# Nanobody mutations against a bacterial DUF5675 domain-containing protein

Target sequence: MDYRLLRINSQLDYSMGAMFTVTTNVHDPGPVIQVRHLCYTLEDEFREVKVRKETRISSGTYELKLRTEGLLNSRYQLRFNDIHEGMIWLQNVPNFKWIYLHCGNDDDDTDGCILVGSYLRLNKVLNSRTTYRAIYPGIVENIKSGPTYLEIVDYDTPPTPVT

Starting nanobody, numbered sequentially along the chain: QVQLVESGGGLVQAGGSLRLSCAASESPLINFVLGWFRQAPGPEREFVATIIPILGLTYYRNSVKGRFTISRDNAKNTVYLQMNNMKPEDTAVYYCAAAELLGYISEDSYHYWGQGTQVTVSS

In silico complex, binder last:
């Protein structure tokens, strides 16, 4: 199963997207495809040069793994003790070390991470904790079953800053 | 609702190349899954290639993998089928078709069709 994050709206201080699952069975006469909307996302804004806490990660394909160390993992173990098995951690992100899918409501909560929610409103995703609980188990099961990837695709047109 | 118009068909020698275009109007391509299908005399219509323009994902019939490439230009609201190393068995009317993006997409999900463009590959 492949995960896709489409960036659809960029502003000076945030990026909004939608995350999808795509399933394909290849058979005659052709593939059967299922496209399902999983959630909406919020990230930091685009910048050509990284500015800490103000920069979204590069588009591309990132392997997902579970990280069971660190302060955020400990907080999520307490908050989601019935489902938590580690933070969903993007691998090999250029210029960033610890980028996660996690919950939070606005771009001040991101620090380069990807926040999930059920609704988009101005510079926020809403219903973030409920959405995280809904999508987390499926993603974790895929990670445990084998190599799992999130592809980030730019469809937005970020604002051009005045130099 | 989307309207589709194919172009670029014609006669080509075996081993040659041809590029088909599918121009969309009334709606952006990114709202749909687009496919190329072909119909030769006698055989049923068959799948050739699919693209999900908003996600950039592509799928091919096995017999055309490595020879055909589906692509899109979202600014021109157009999908292309580049056909290389063509064979006489590629001779058919080629149709562009669209399905609604979300949900289950099979051959029966394509509700919007162009009128087709003839492609003939001479031996």
């Amino acid at each position: 199963m492949d995960y896709r994050l489409l960036r659809i709206n960029s502003q000076l201080d945030y990026s909004m997207g939608a995350m999808f699952t795509v399933t394909t069975n290849v058979h005659d006469p052709g593939p059967v495809i299922q496209v399902r909307h999983l959630c909406y996302t919020l990230e930091d804004e685009f910048r050509e040069v990284k500015v800490r806490k103000e920069t979204r990660i590069s588009s591309g394909t990132y392997e997902l793994k579970l990280r069971t160390e660190g302060l955020l993992n400990s907080r999520y173990q307490l908050r989601f003790n019935d489902i938590h098995e580690g933070m969903i951690w993007l691998q090999n992100v250029p210029n960033f070390k610890w980028i996660y899918l996690h919950c939070g409501n606005d771009d001040d909560d991101t620090d380069g991470c990807i926040l999930v929610g059920s609704y988009l409103r101005l510079n926020k995703v809403l219903n973030s904790r409920t959405t995280y609980r809904a999508i987390y188990p499926g993603i974790v099961e895929n990670i445990k079953s084998g190599p799992t990837y999130l592809e980030i695709v730019d469809y937005d047109t970020p604002p051009t800053p005045v130099t | 609702q989307v309207q589709l118009v194919e172009s670029g068909g014609g006669l080509v020698q075996a081993g040659g190349s041809l590029r088909l275009s599918c121009a969309a109007s009334e709606s952006p391509l990114i709202n749909f899954v687009l496919g190329w299908f072909r119909q030769a005399p006698g055989p049923e219509r068959e799948f050739v290639a699919t693209i999900i323009p908003i996600l950039g994902l592509t799928y091919y019939r096995n017999s055309v993998k490595g020879r055909f490439t589906i692509s899109r230009d979202n600014a021109k609201n157009t999908v292309y089928l580049q056909m290389n190393n063509m064979k006489p068995e590629d001779t058919a009317v080629y149709y562009c078709a669209a399905a609604e993006l979300l949900g289950y997409i099979s051959e029966d999900s394509y509700h919007y069709w162009g009128q087709g463009t003839q492609v003939t590959v001479s031996s």

All structures and binding outcomes here are computed predictions, not measurements.

## The target's P29 to V35 stretch

Do the binder mutations I to F at position 105 and E to W at position 107 damage binding? They do; predicted binding suffers. The original I105 touches target I33 and shares a backbone hydrogen bond with it, while E107 rests on target P29. The mutant cannot be placed reliably, so neither larger side chain can be singled out.

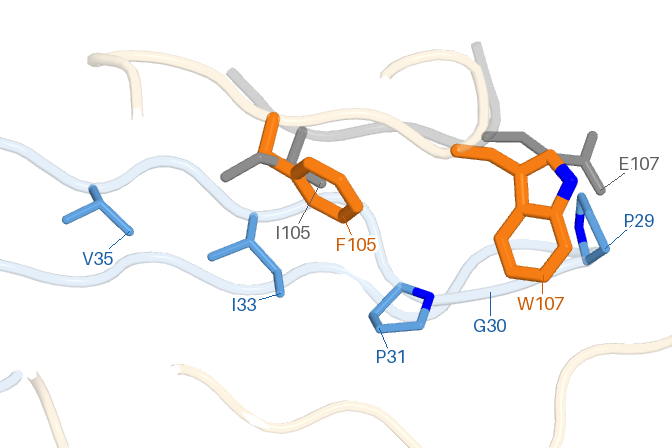
Mutations I105F and E107W near target P29, I33 and V35, with old side chains gray, new ones orange and target residues blue. Each close-up shows one of several predicted models, with close polar atoms joined by dashes; the text counts only contacts that most of the models share.

Would I to M at position 52 and Y to L at position 104 hurt the binder's grip? Yes, predicted binding weakens greatly, with no dependable docking. Binder I52 only grazes the target, whereas Y104 lies against target V32. Losing that broad ring may be part of the cost.

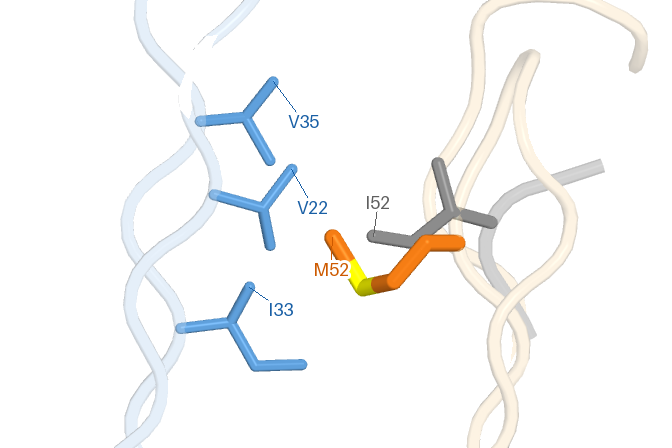
I52M, overlaid on the earlier pose, near target V22, I33 and V35.

Would a mutant with I to L at position 52 and L to V at position 102 outcompete the starting design? Plausibly not; they are predicted to be evenly matched. In a shifted pose, L52 settles against target T24 and I33, but the shorter V102 loses leucine's contact with target F20. Gains and losses seem to cancel, and the starting design remains the current lead.

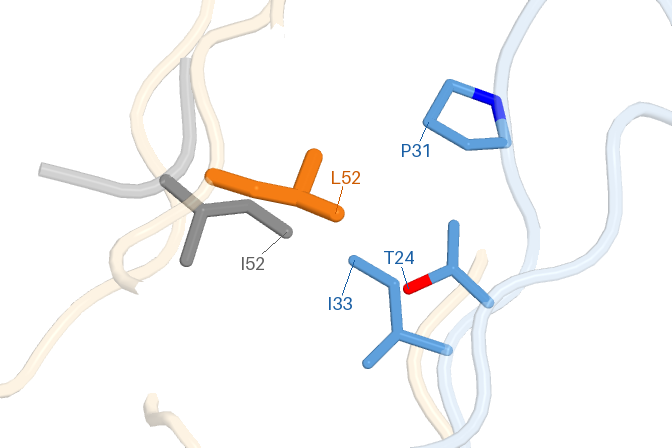
I52L near target T24, P31 and I33, with the old binder overlaid on the new pose.

## Around the target's D2 and R4

Is it true that L to K at position 57 and E to Y at position 107 would impair recognition? Not true; predicted recognition improves, and both mutations enter the current lead. Where L57 leaned on target R4 and V22, K57 forms a salt bridge with target D2. Y107 keeps the contact with target P29, and aromatic rings generally suit proline. The pose also moves, bringing binder I30 and N31 into hydrogen bonds with target R4, so the gain has several possible sources.

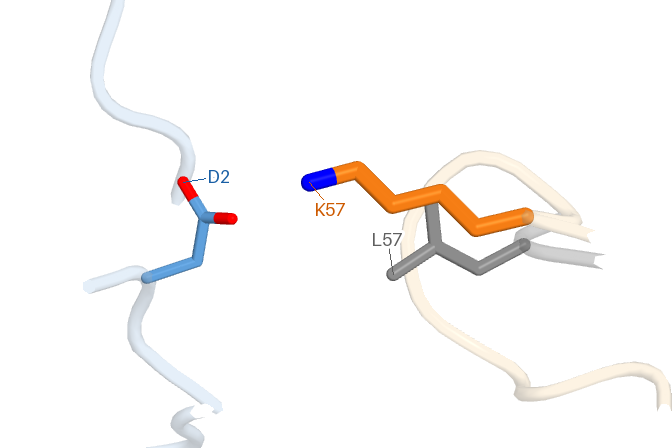
L57K near target D2, with the old binder overlaid on the new pose.

How would binding shift with K to N at position 57, L to S at position 102 and G to P at position 103? It is predicted to strengthen, and all three are carried forward. As the pose shifts, N57 trades the salt bridge for a hydrogen bond to target R4 and packing against R4 and V22. S102 gives up target F20. P103 retains glycine's backbone hydrogen bond with target V35 and may help by stiffening the loop.

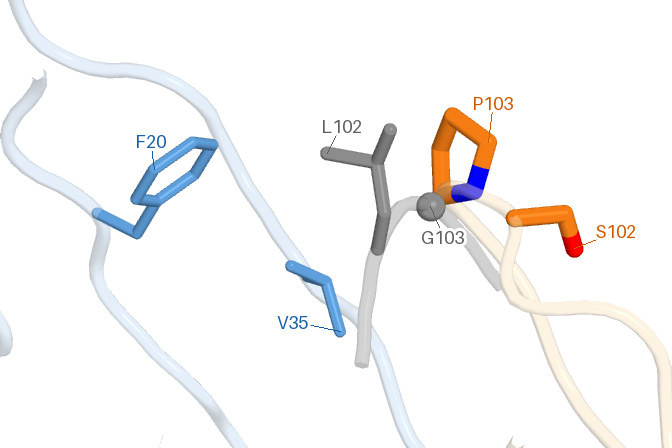
G103P and L102S near target F20 and V35.

## Around the target's Y155 and V35

Do I to Y at position 30 and P to E at position 53 damage binding? They do; modelled binding declines against the current lead. Y30 meets target Y155 as isoleucine did, and position 53 has no lasting contact either way. The cost may be indirect: binder T50 and I52 lose packing, and L55 loses its backbone hydrogen bond to target R4.

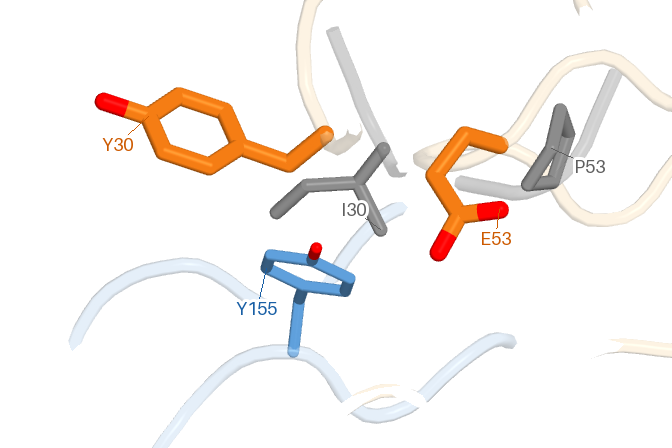
I30Y and P53E, shown with target Y155.

Would I to F at position 54 and Y to N at position 104 loosen the current lead's grip? Yes, weaker binding is expected. F54 keeps target L6 and also reaches F20 and Y155, while N104 replaces packing on target V32 and Q34 with a hydrogen bond to Q34. The new contacts apparently fail to repay packing lost there and at binder I30, T50 and Y59.

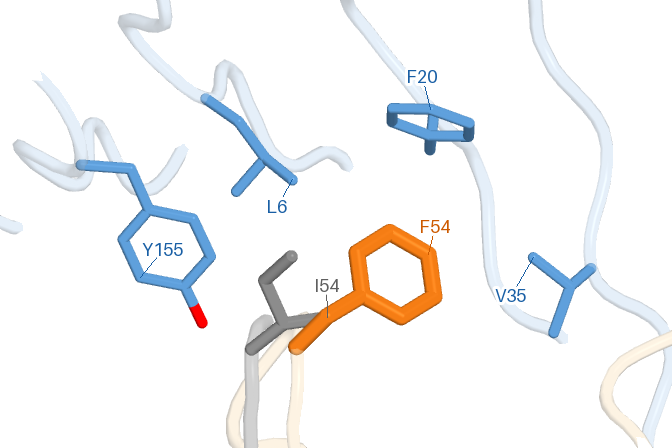
I54F near target L6, F20, V35 and Y155.

Would a mutant with E to R at position 100 and L to F at position 101 outcompete the current lead? No, it is predicted to lose. Position 100 holds no steady contact before or after, and F101 turns a glancing touch on target V35 into packing. However, binder E46 now approaches target D28, and these negative charges may repel.

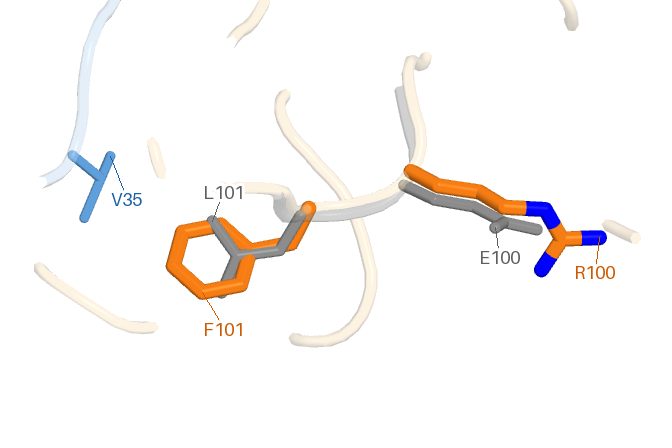
L101F and E100R, shown with target V35.

## Binder position 107 and the target's P29

Is it true that Y to F at position 104 and Y to W at position 107 would impair recognition? True, predicted recognition falls far below the current lead's. The tyrosines cover target V32, Q34 and P29, whereas the mutant finds no convincing placement. Aromatic character alone seems insufficient; the hydroxyl at 104 or the ring size at 107 may matter.

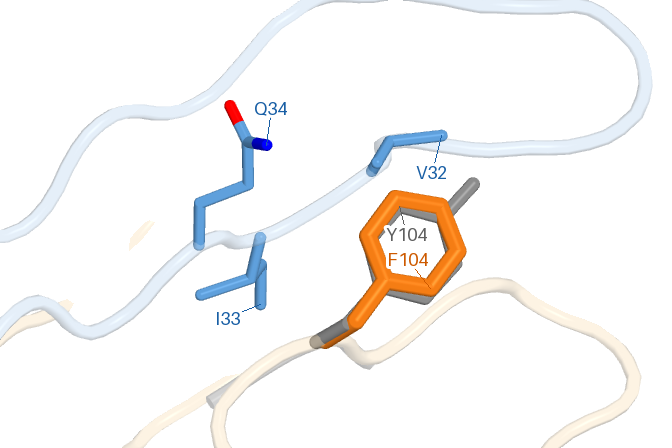
Y104F near target V32, I33 and Q34.

How would binding shift if the current lead took on I to R at position 105 and Y to H at position 107? It is predicted to weaken sharply, leaving the pose uncertain. Arginine brings charge to where I105 pairs backbones with the hydrophobic target I33, and histidine offers target P29 a smaller ring. Either could be responsible.

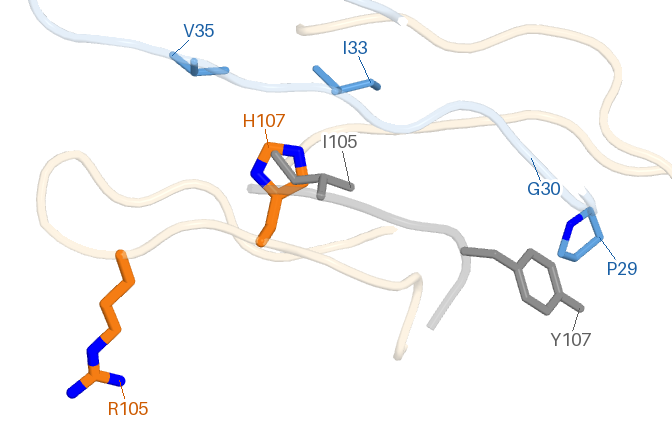
I105R and Y107H, overlaid on the earlier pose, near target P29, I33 and V35.

Do G to D at position 56 and Y to M at position 107 damage the current lead's binding? They do; predicted binding suffers badly, and no trustworthy complex emerges. G56 only brushes target R4. Aspartate there might be repelled by nearby target E151, while methionine removes the ring lying on target P29.

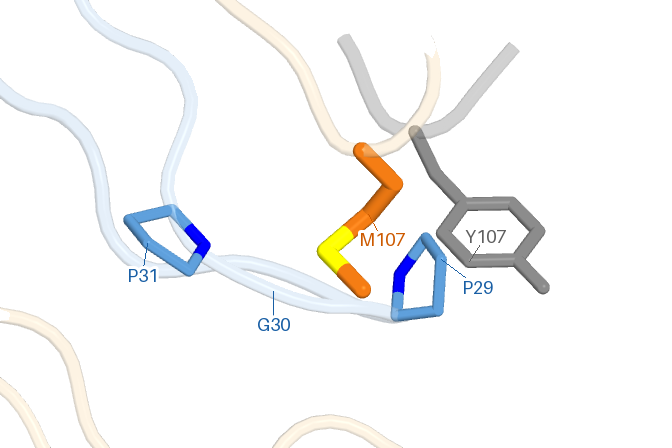
Y107M near target P29, G30 and P31.

## Binder position 55 and the target's R4, L6 and F20

Would V to T at position 33 and L to E at position 55 hurt the current lead's grip? Yes, much weaker binding is predicted, without a clear pose. Binder V33 hardly reaches the target, but L55 nestles against target R4, L6 and F20. Glutamate probably suits this largely greasy patch poorly, despite the arginine.

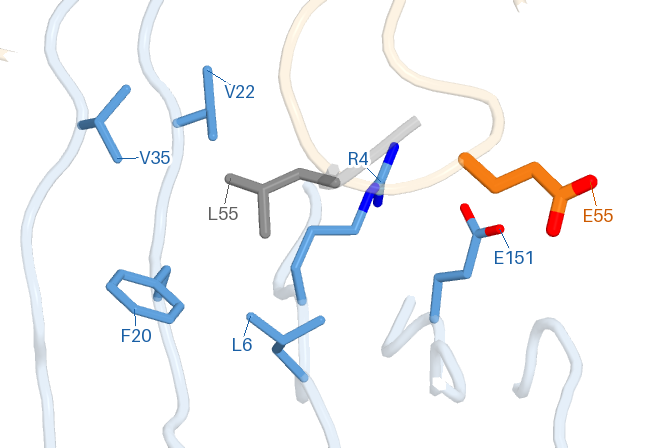
L55E, overlaid on the earlier pose, near target R4, L6 and F20.

Would a mutant with P to K at position 53, L to N at position 55 and P to E at position 103 outcompete the current lead? No, it is predicted to lose heavily, and its placement is unreliable. P53 has no stable contact to lose. Likelier costs are the loss of L55's hydrophobic packing and of P103's rigidity beside target V35.

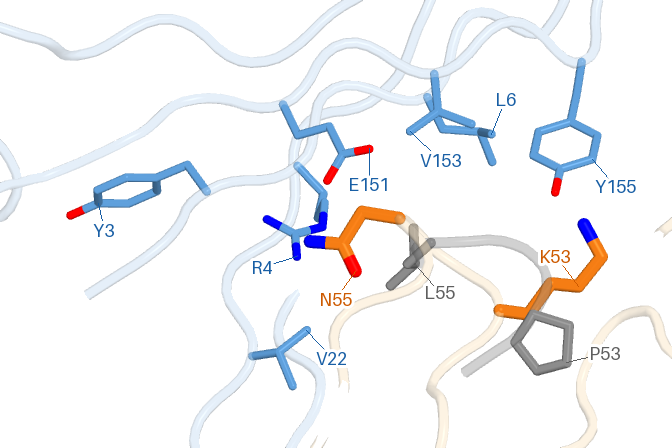
L55N and P53K, overlaid on the earlier pose, near target R4, L6 and Y155.

Is it true that T to E at position 50, L to V at position 55 and Y to R at position 59 would impair recognition? True, modelled recognition is far poorer than the current lead's, with no credible docking. Charged residues replace T50, which touches target I33, and Y59, which covers target T24 and P31. Valine stays hydrophobic but may lack leucine's reach.

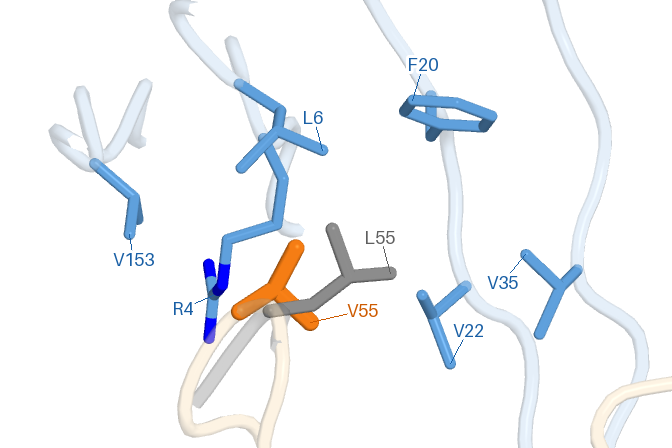
L55V, overlaid on the earlier pose, near target R4, L6 and F20.

## CDR2 and CDR3 along the target's strands

How would the current lead's binding shift with V to L at position 33 and P to Y at position 103? It is expected to weaken greatly. Binder V33 skims target I33, and P103 shares a backbone hydrogen bond with target V35. The larger replacements might crowd the interface, though the mutant's pose is too uncertain to tell.

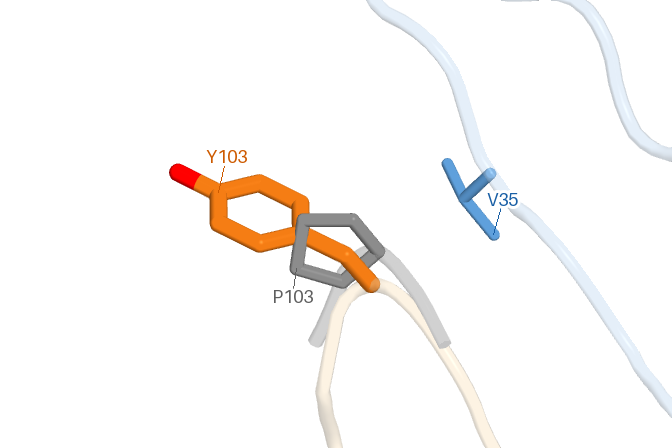
P103Y near target V35.

Do I to V at position 54 and I to L at position 105 damage the current lead's binding? They do; predicted binding suffers severely, with no well-defined placement. I54 rests on target L6, and I105 pairs backbones with target I33. Exact shape may matter, but these contacts do not explain so large a loss from such conservative mutations.

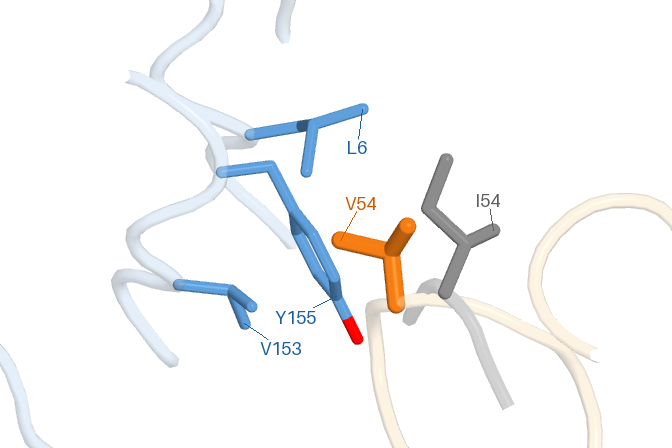
I54V, overlaid on the earlier pose, near target L6, V153 and Y155.

Would P to V at position 53 and G to N at position 56 hurt the binder's grip? No, predicted binding improves, and both join the current lead. Where glycine only skimmed target R4, N56 hydrogen-bonds to target E151. Binder N57 meanwhile moves its hydrogen bond from target R4 to D2. V53, like proline, makes no steady contact, so any contribution from it is presumably through loop shape.

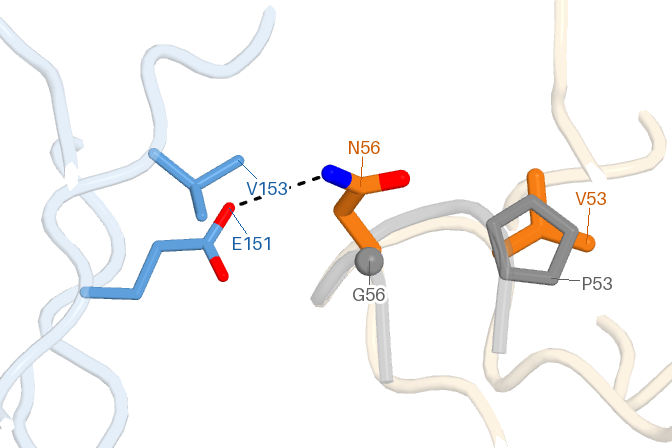
G56N and P53V, shown with target E151 and V153.

Would a mutant with N to V at position 57, Y to M at position 104 and I to W at position 105 outcompete the current lead? No, it is predicted to fall far behind, without a reliable pose. Valine cannot reproduce N57's hydrogen bond to target D2, methionine removes the ring on target V32 and Q34, and tryptophan may disturb the backbone pairing with target I33.

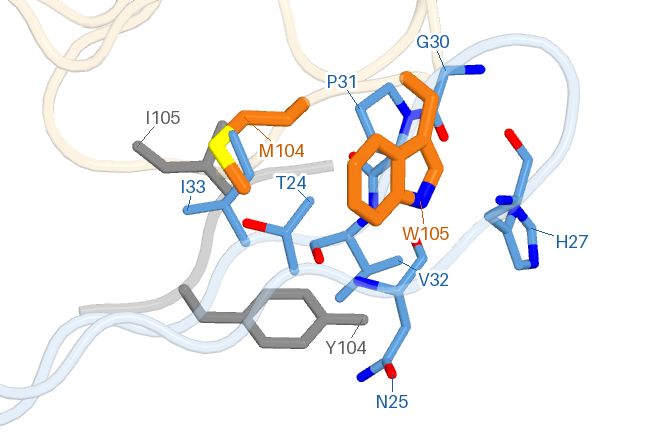
I105W and Y104M, overlaid on the earlier pose, near target P31, V32 and I33.

## What the target wants from a binder

The best design carries V53, N56, N57, S102, P103 and Y107. It is predicted to bind far better than the starting nanobody, with a confidently modelled interface.

Final sequence: QVQLVESGGGLVQAGGSLRLSCAASESPLINFVLGWFRQAPGPEREFVATIIVILNNTYYRNSVKGRFTISRDNAKNTVYLQMNNMKPEDTAVYYCAAAELSPYISYDSYHYWGQGTQVTVSS

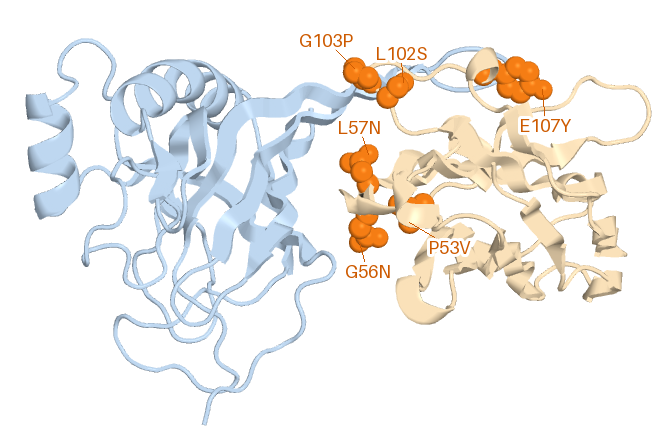
The final complex, with the target pale blue, the binder pale orange and side chains that differ from the start as orange spheres.

In CDR3, the predictions favor P103 and I105 making backbone hydrogen bonds with target V35 and I33, supported by tyrosines at 104, on target V32 and Q34, and at 107, on target P29. Binder F47, T50 and Y59 gather around target P31.

In CDR2, they favor aliphatic side chains at 52, 54 and 55 against target L6, F20, V22 and I33, with binder I30 joining I54 on target Y155. Beside these, neutral hydrogen-bonding asparagines at 56 and 57 suit target E151 and D2.

The predictions disfavor mutants that shorten L55 or make it polar, replace I54, Y104 or I105, or exchange P103 or Y107 once installed. Because every mutant combines mutations, these preferences are inferences about positions, and none is an isolated effect.